# Side-chain substitutions in a nanobody designed against a PIN-family toxin

The starting design is a nanobody modeled against a putative bacterial toxin-antitoxin system toxin of the PIN family.

Target sequence: MKVIIDTNVLLSAAWKDKTPEEVVLWILSQDDWEWVVSEDILTEYREVIHREKFGLDSEILDRWETIIRELTTLIDINIDIEFPRDKRDAKFLACALISQADYFITGDKDFSEAKKIINTTVISVSAFKNLVIQK

Starting nanobody: QVQLVESGGGLVQAGGSLRLSCAASGYTGEFIIMGWFRQAPGKEREGVAAMFPSDGAKLYADSVKGRFTISRDKGKNTVYLQMDSLKPEDTATYYCAARFAGDDIFREWQWGQGTQVTVSS

Predicted complex (target, then binder):
Amino acid sequence: MKVIIDTNVLLSAAWKDKTPEEVVLWILSQDDWEWVVSEDILTEYREVIHREKFGLDSEILDRWETIIRELTTLIDINIDIEFPRDKRDAKFLACALISQADYFITGDKDFSEAKKIINTTVISVSAFKNLVIQK
Amino acid sequence: QVQLVESGGGLVQAGGSLRLSCAASGYTGEFIIMGWFRQAPGKEREGVAAMFPSDGAKLYADSVKGRFTISRDKGKNTVYLQMDSLKPEDTATYYCAARFAGDDIFREWQWGQGTQVTVSS
Repeated sequence: MKVIIDTNVLLSAAWKDKTPEEVVLWILSQDDWEWVVSEDILTEYREVIHREKFGLDSEILDRWETIIRELTTLIDINIDIEFPRDKRDAKFLACALISQADYFITGDKDFSEAKKIINTTVISVSAFKNLVIQK
Repeated sequence: QVQLVESGGGLVQAGGSLRLSCAASGYTGEFIIMGWFRQAPGKEREGVAAMFPSDGAKLYADSVKGRFTISRDKGKNTVYLQMDSLKPEDTATYYCAARFAGDDIFREWQWGQGTQVTVSS
């Protein structure tokens, strides 16, 4: 199983919000699940978690730096794909298409048009916990 | 290179307790994640408990919550699984597993050989 995680879900997990943290750590603790990323996604992750306005503690930053570096699976995005209607999320949608990801865990965003192009299930954090973890 | 060695398995009556240990050797750094898996005959291997040493976050399968406790020794690369209120359905081979920082081979799950736990009714 392959999963893509939205940056704001990672940030919520780093802030120790209960459900986002549980979901991300559960994925990392399964031997048959992969957290897939691209270079562009990793760049966004690192930029966002280090923003001073979020006030993340240095130990928390070191932990998540180690996790995203060591425990993610890097996918090479070697094609130039644009998503004109979803520019903010284009890097995640490109990764979903190329990796054949099973899930994209994000907030309550609606991707009804992108869902017709990708085979990835777009799912909320709470729905993933209730339907995939707790099934 | 990295070796995980389990101990503490055995035969116990239902309602009893066991403590499993897992010692790592051949690595001087910290685990990123360490946990316990189990596999009963004819079933798929499942995660039982896991911990992230950096902040002590712990996860448990729903079937073992409140009965099993994962812990570690600070200063040693040893992890424990305390199993209380054991049931016949806990009968399985228990495996210690971990992922480490470093070269690509360390980032893959590293597995112990397993220890048998048998719970009689």

Numbering is sequential along each chain, with no antibody numbering scheme. The nanobody lies across two target helices and an adjoining loop. On one helix, binder F52 and L59 cover target L25, F52 also meets L28, and binder I33 and W109 rest on S29. On the other, binder I32, R99 and A101 sit around target E70 and L71, and binder R107 pairs with E70. Binder D55 pairs with target K16 and R63, while binder F37, R45, W109 and W111 surround D31 in the target loop.

All structures and binding effects described here are computed, and none has been checked by experiment. Each variant is compared with the template, the best design up to that point.

## 1. F52Y+S54A

F52Y+S54A, both in CDR2, is computed to be strongly unfavorable. In the template, F52 lies against target L25 and L28, and S54 grazes target R63. The variant has no reliable binding pose. A tyrosine hydroxyl may suit the leucine surface poorly, but the two effects cannot be separated.

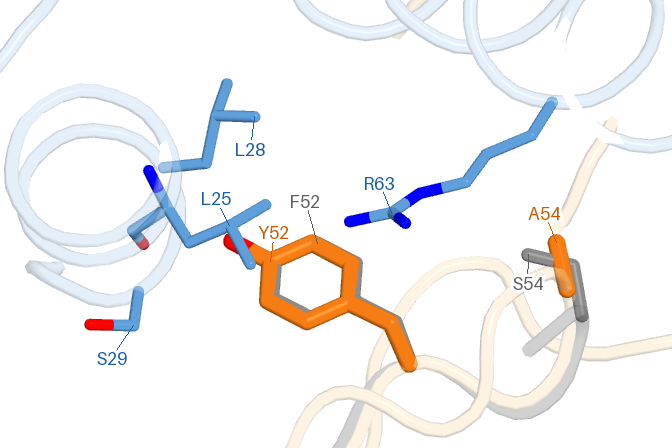
F52Y+S54A overlaid on the template pose near target L25, L28, S29 and R63, with old side chains gray, new ones orange and target residues blue. Each close-up shows one of several predicted models, with close polar atoms joined by dashes; the discussion ignores those that don't recur across predictions.

## 2. F52I

With F52I, predicted binding is reduced. The model no longer places the nanobody with confidence. Isoleucine is hydrophobic but smaller and branched, so it probably cannot cover target L25 and L28 as the flat ring does.

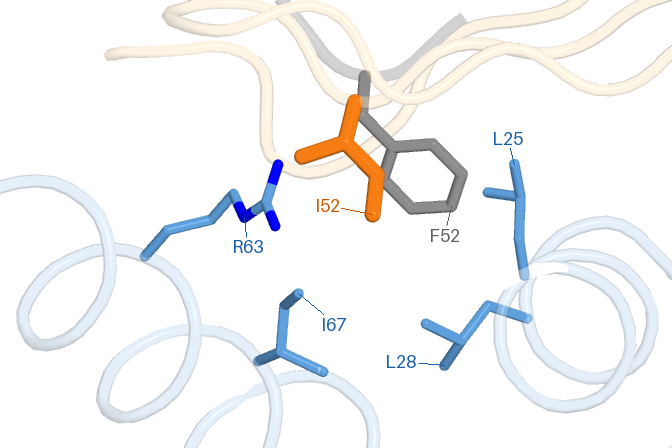
F52I beside target L25, L28, R63 and I67.

## 3. I33V

The CDR1 variant I33V is more likely to bind, by the model, and becomes the template. Where I33 pressed on target S29, valine only brushes L28, S29 and L71. Binder L59 gains contact with target W26, while binder I32 loses T66. Removing one methyl group may let the surrounding residues settle more comfortably.

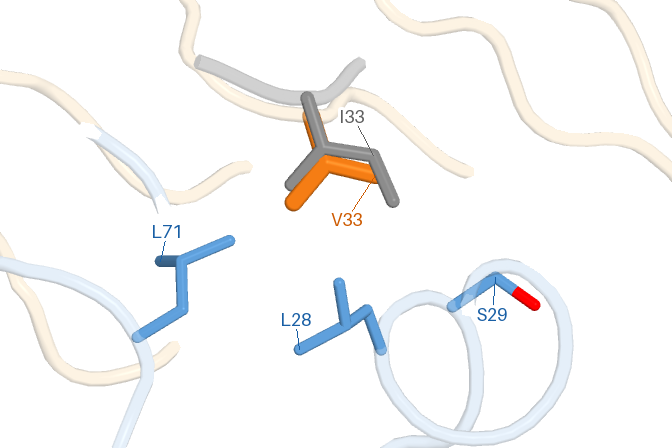
I33V among target L28, S29 and L71.

## 4. R99K

R99K, in CDR3, sharply reduces predicted binding. R99 rests against target L71, whereas the lysine variant yields no dependable pose. Since the charge is retained, the shape or hydrogen-bonding capacity of arginine's flat guanidinium group probably matters.

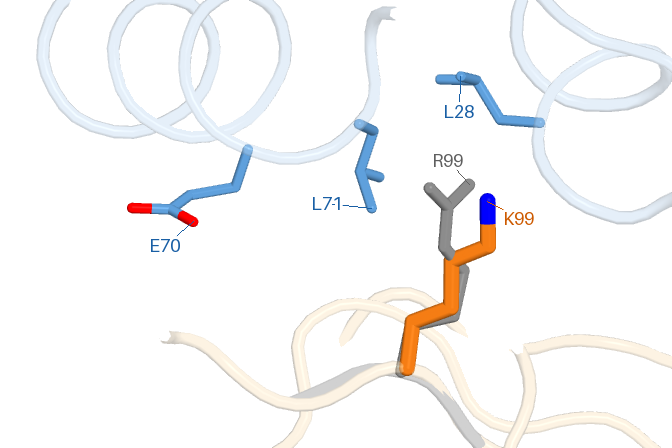
R99K near target L28, E70 and L71.

## 5. A50K

The CDR2 substitution A50K is computed to be highly unfavorable. A50 makes only glancing contact with target S29, and with lysine the complex is poorly defined. A long, charged side chain may lack room so close to the helix.

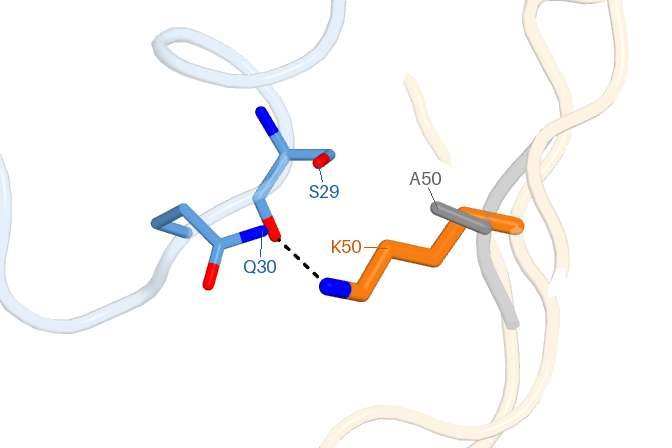
A50K beside target S29 and Q30.

## 6. S54G+W109P

S54G+W109P is much less likely to bind, by the model. In the template, S54 skims target R63, and W109 in CDR3 spans target S29, Q30 and D31. No credible pose remains. Proline removes a broad ring and constrains the backbone, while glycine may loosen CDR2, so either could contribute.

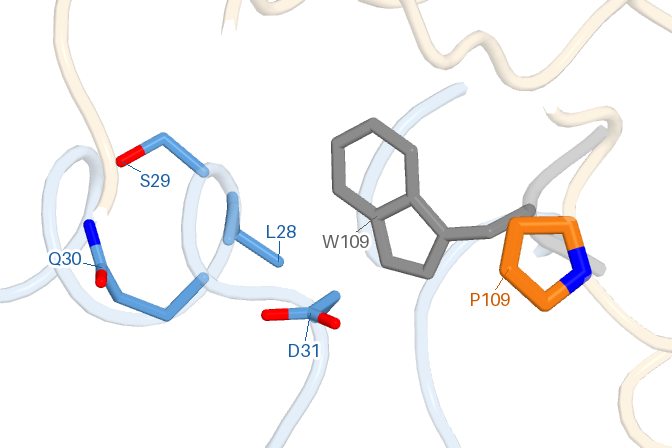
W109P overlaid on the template pose, with target L28, S29, Q30 and D31.

## 7. F52A

Predicted binding falls steeply with F52A. F52 covers target L25, L28 and S29 in this template, and the alanine variant has no settled placement. Together with F52I, this suggests that the patch needs a large nonpolar surface.

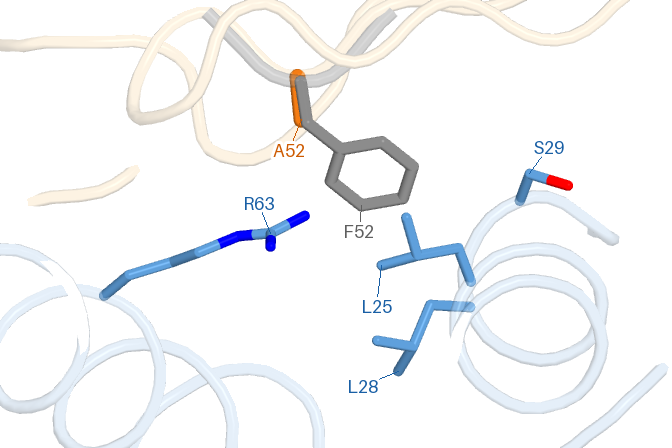
F52A overlaid on the template pose, with target L25, L28, S29 and R63.

## 8. D55S

D55S, in CDR2, is computed to be very unfavorable. D55 lies near the like-charged target E21, but forms salt bridges with target K16 and R63 and rests against R63. With serine, the pose becomes uncertain. This short side chain probably gives up both bridges while offering little in return.

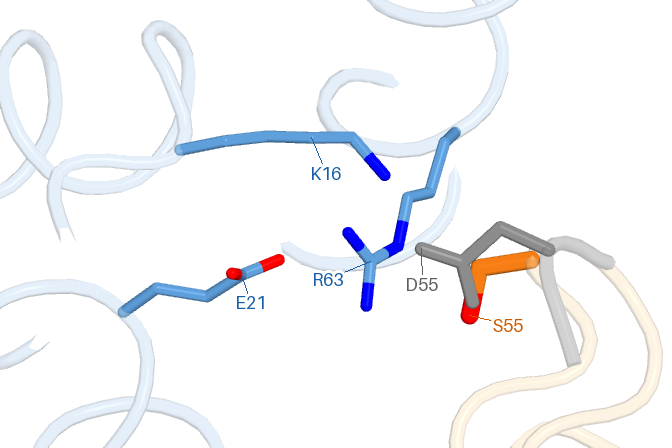
D55S overlaid on the template pose, with target K16, E21 and R63.

## 9. D55R

D55R leaves the nanobody far less likely to bind, by the model. No trustworthy pose emerges. Although arginine could in principle pair with target E21, it replaces the partner of K16 and R63 with a positive charge that probably repels both.

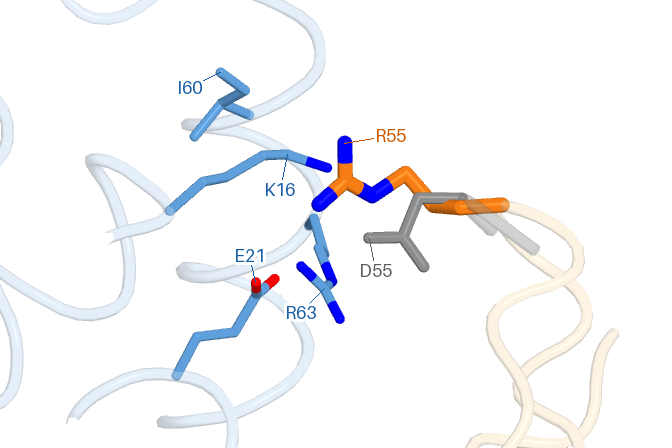
D55R overlaid on the template pose, with target K16, E21, I60 and R63.

## 10. V33M

For V33M, predicted binding is greatly reduced. Methionine presses on target L28 and S29, which valine only brushed. Binder K65 also gains a salt bridge with target E22, and binder W109 a hydrogen bond to the backbone of target Q30. These additions do not explain the decline, although the order of valine, isoleucine and methionine suggests a preference for a compact side chain.

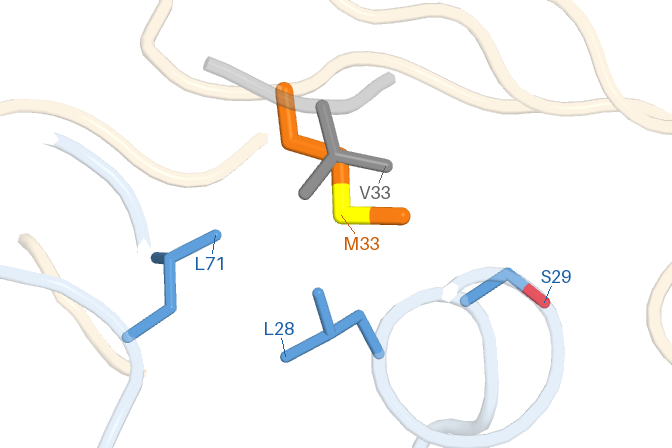
V33M among target L28, S29 and L71.

## 11. A50T

A50T leaves predicted binding essentially unchanged. Threonine sits more fully against target S29, and binder I32 regains target T66. The position seems to tolerate a modest increase in size without benefit, and the template keeps alanine.

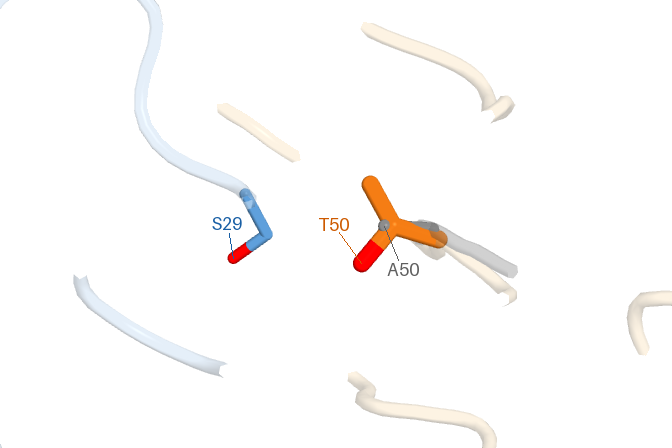
A50T beside target S29.

## 12. R99M

R99M is computed to be strongly unfavorable. Methionine might seem a natural neighbor for target L71, which R99 contacts, yet the model finds no convincing pose. Neither lysine's charge nor methionine's nonpolar chain replaces arginine, again pointing to the guanidinium group.

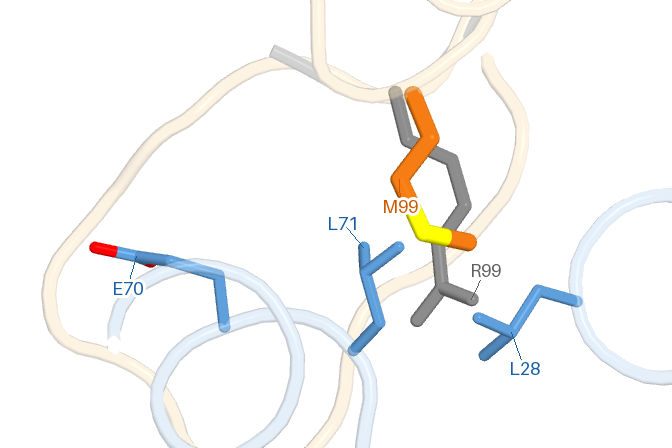
R99M overlaid on the template pose, with target L28, E70 and L71.

## 13. W109N

W109N markedly reduces predicted binding. The tryptophan lies across target S29, Q30 and D31, and without it the nanobody has no well-defined position. Although these target residues are polar, a small amide apparently cannot replace the broad ring.

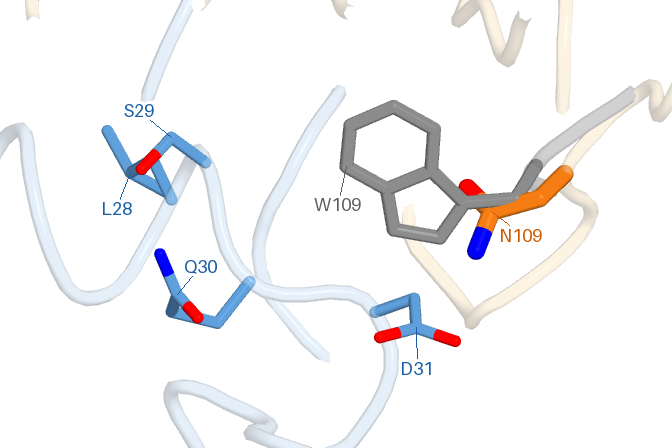
W109N overlaid on the template pose, with target L28, S29, Q30 and D31.

## 14. F106S

The CDR3 substitution F106S is computed to be favorable and joins I33V in the template. Neither side chain makes persistent contact with the target, although binder I32 recovers target T66. That contact also returned with the neutral A50T, so it is a weak explanation. An indirect effect on CDR3 conformation is possible.

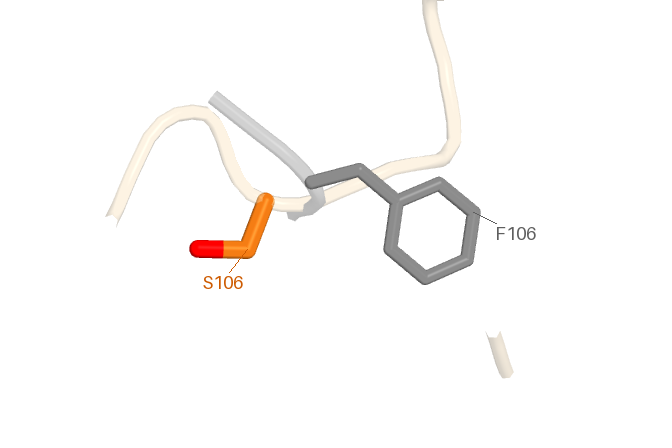
F106S, with no target residue close enough to be drawn.

## 15. W109L

W109L is far less likely to bind, by the model. The tryptophan's contacts with target S29, Q30 and D31 give way to an unresolved pose. Read alongside W109N, this suggests that the site needs the size and flat shape of the indole ring, beyond hydrophobicity alone.

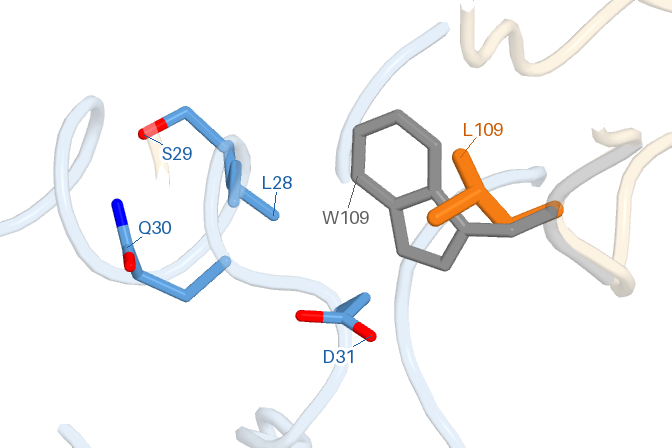
W109L overlaid on the template pose, with target L28, S29, Q30 and D31.

## 16. D55E

With D55E, predicted binding is reduced. Glutamate keeps the salt bridge and packing with target R63, reaches L25 and avoids the like-charge approach to E21, but loses the bridge to K16. Binder V33 and S54 press more closely on target S29 and R63, respectively, while binder I32 loses target T66 and E70. The longer acid may shift the nanobody at a cost that outweighs these gains.

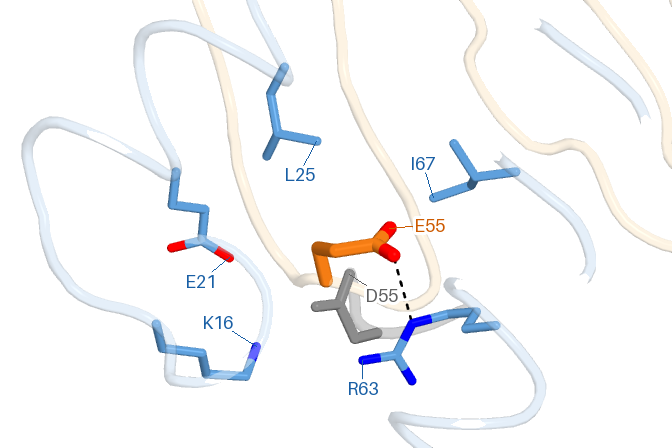
D55E near target K16, E21, L25, R63 and I67.

## 17. F52A

F52A, now on the template containing F106S, is computed to be highly unfavorable. Removing the ring from target L25 and L28 again leaves no reliable pose, so the CDR3 change does not appear to lessen the dependence on F52.

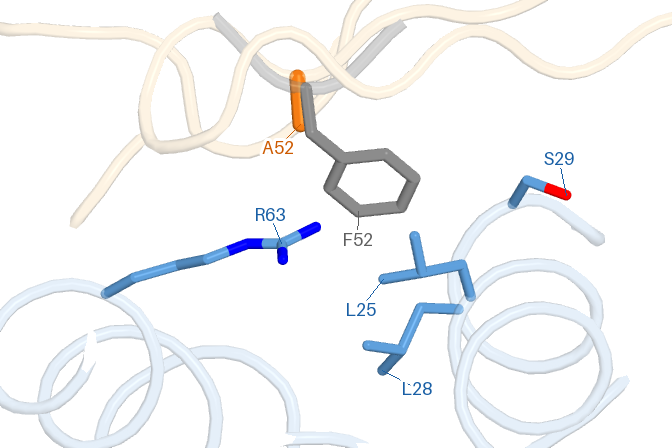
F52A overlaid on the template pose, with target L25, L28, S29 and R63.

## 18. I32L+D55Y

Predicted binding is improved by I32L+D55Y, and both substitutions are kept. In CDR1, L32 retains target E70 and L71 but gives up T66. Y55 loses the salt bridges to target K16 and R63, and instead lies against E21, L25, R63, W64 and I67. It hydrogen-bonds to E21, formerly a like-charged neighbor. The backbones of binder S54 and Y55 hydrogen-bond to target R63, and binder R99 to the backbone of target L71.

Tyrosine plausibly compensates for the lost bridges by bringing a ring between the two helices, but neither substitution is tested alone, so the gain belongs to the pair.

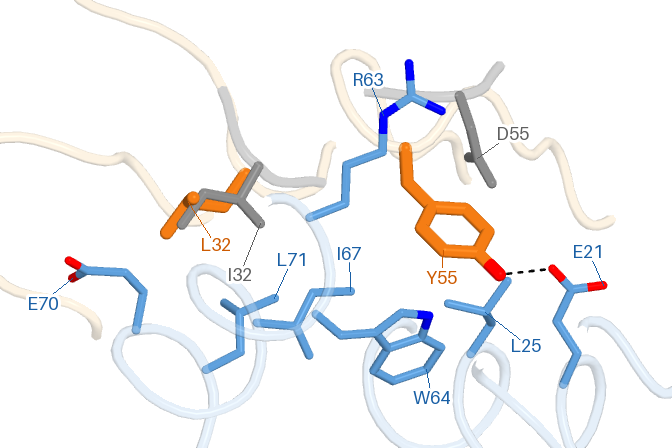
I32L+D55Y with target E21, L25, R63, W64, I67, E70 and L71.

## Final design

The best design overall is I32L+I33V+D55Y+F106S. Its predicted binding is greatly improved over the start, and its interface is modeled with confidence.

Final nanobody: QVQLVESGGGLVQAGGSLRLSCAASGYTGEFLVMGWFRQAPGKEREGVAAMFPSYGAKLYADSVKGRFTISRDKGKNTVYLQMDSLKPEDTATYYCAARFAGDDISREWQWGQGTQVTVSS

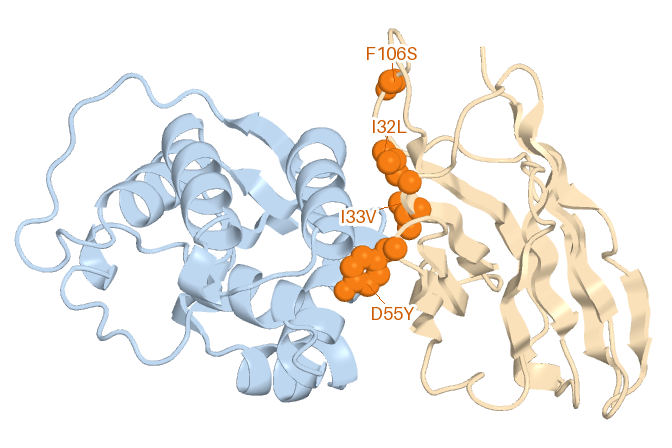
The whole final complex, with the target pale blue, the binder pale orange and side chains that differ from the start as orange spheres.

## What the predictions favor

The predictions favor three binder anchors: phenylalanine at 52 over target L25 and L28, arginine at 99 against target L71, and tryptophan at 109 across target S29 to D31. Every replacement tried at these positions lowers predicted binding, even conservative ones. Binder R45 and R107 form salt bridges with target D31 and E70, and binder F37, L59 and W111 add packing, although none of these is varied.

Near target S29, the model prefers compact side chains: valine at binder position 33, and alanine or threonine at 50. Long residues such as M33 and K50 are best avoided. Away from the interface, serine is favored over phenylalanine at 106.

At binder position 55, aspartate bridging target K16 and R63 is preferred to serine, arginine or glutamate. The most favorable predicted arrangement pairs leucine at 32 with tyrosine at 55, whose ring contacts both target helices while hydrogen-bonding to target E21.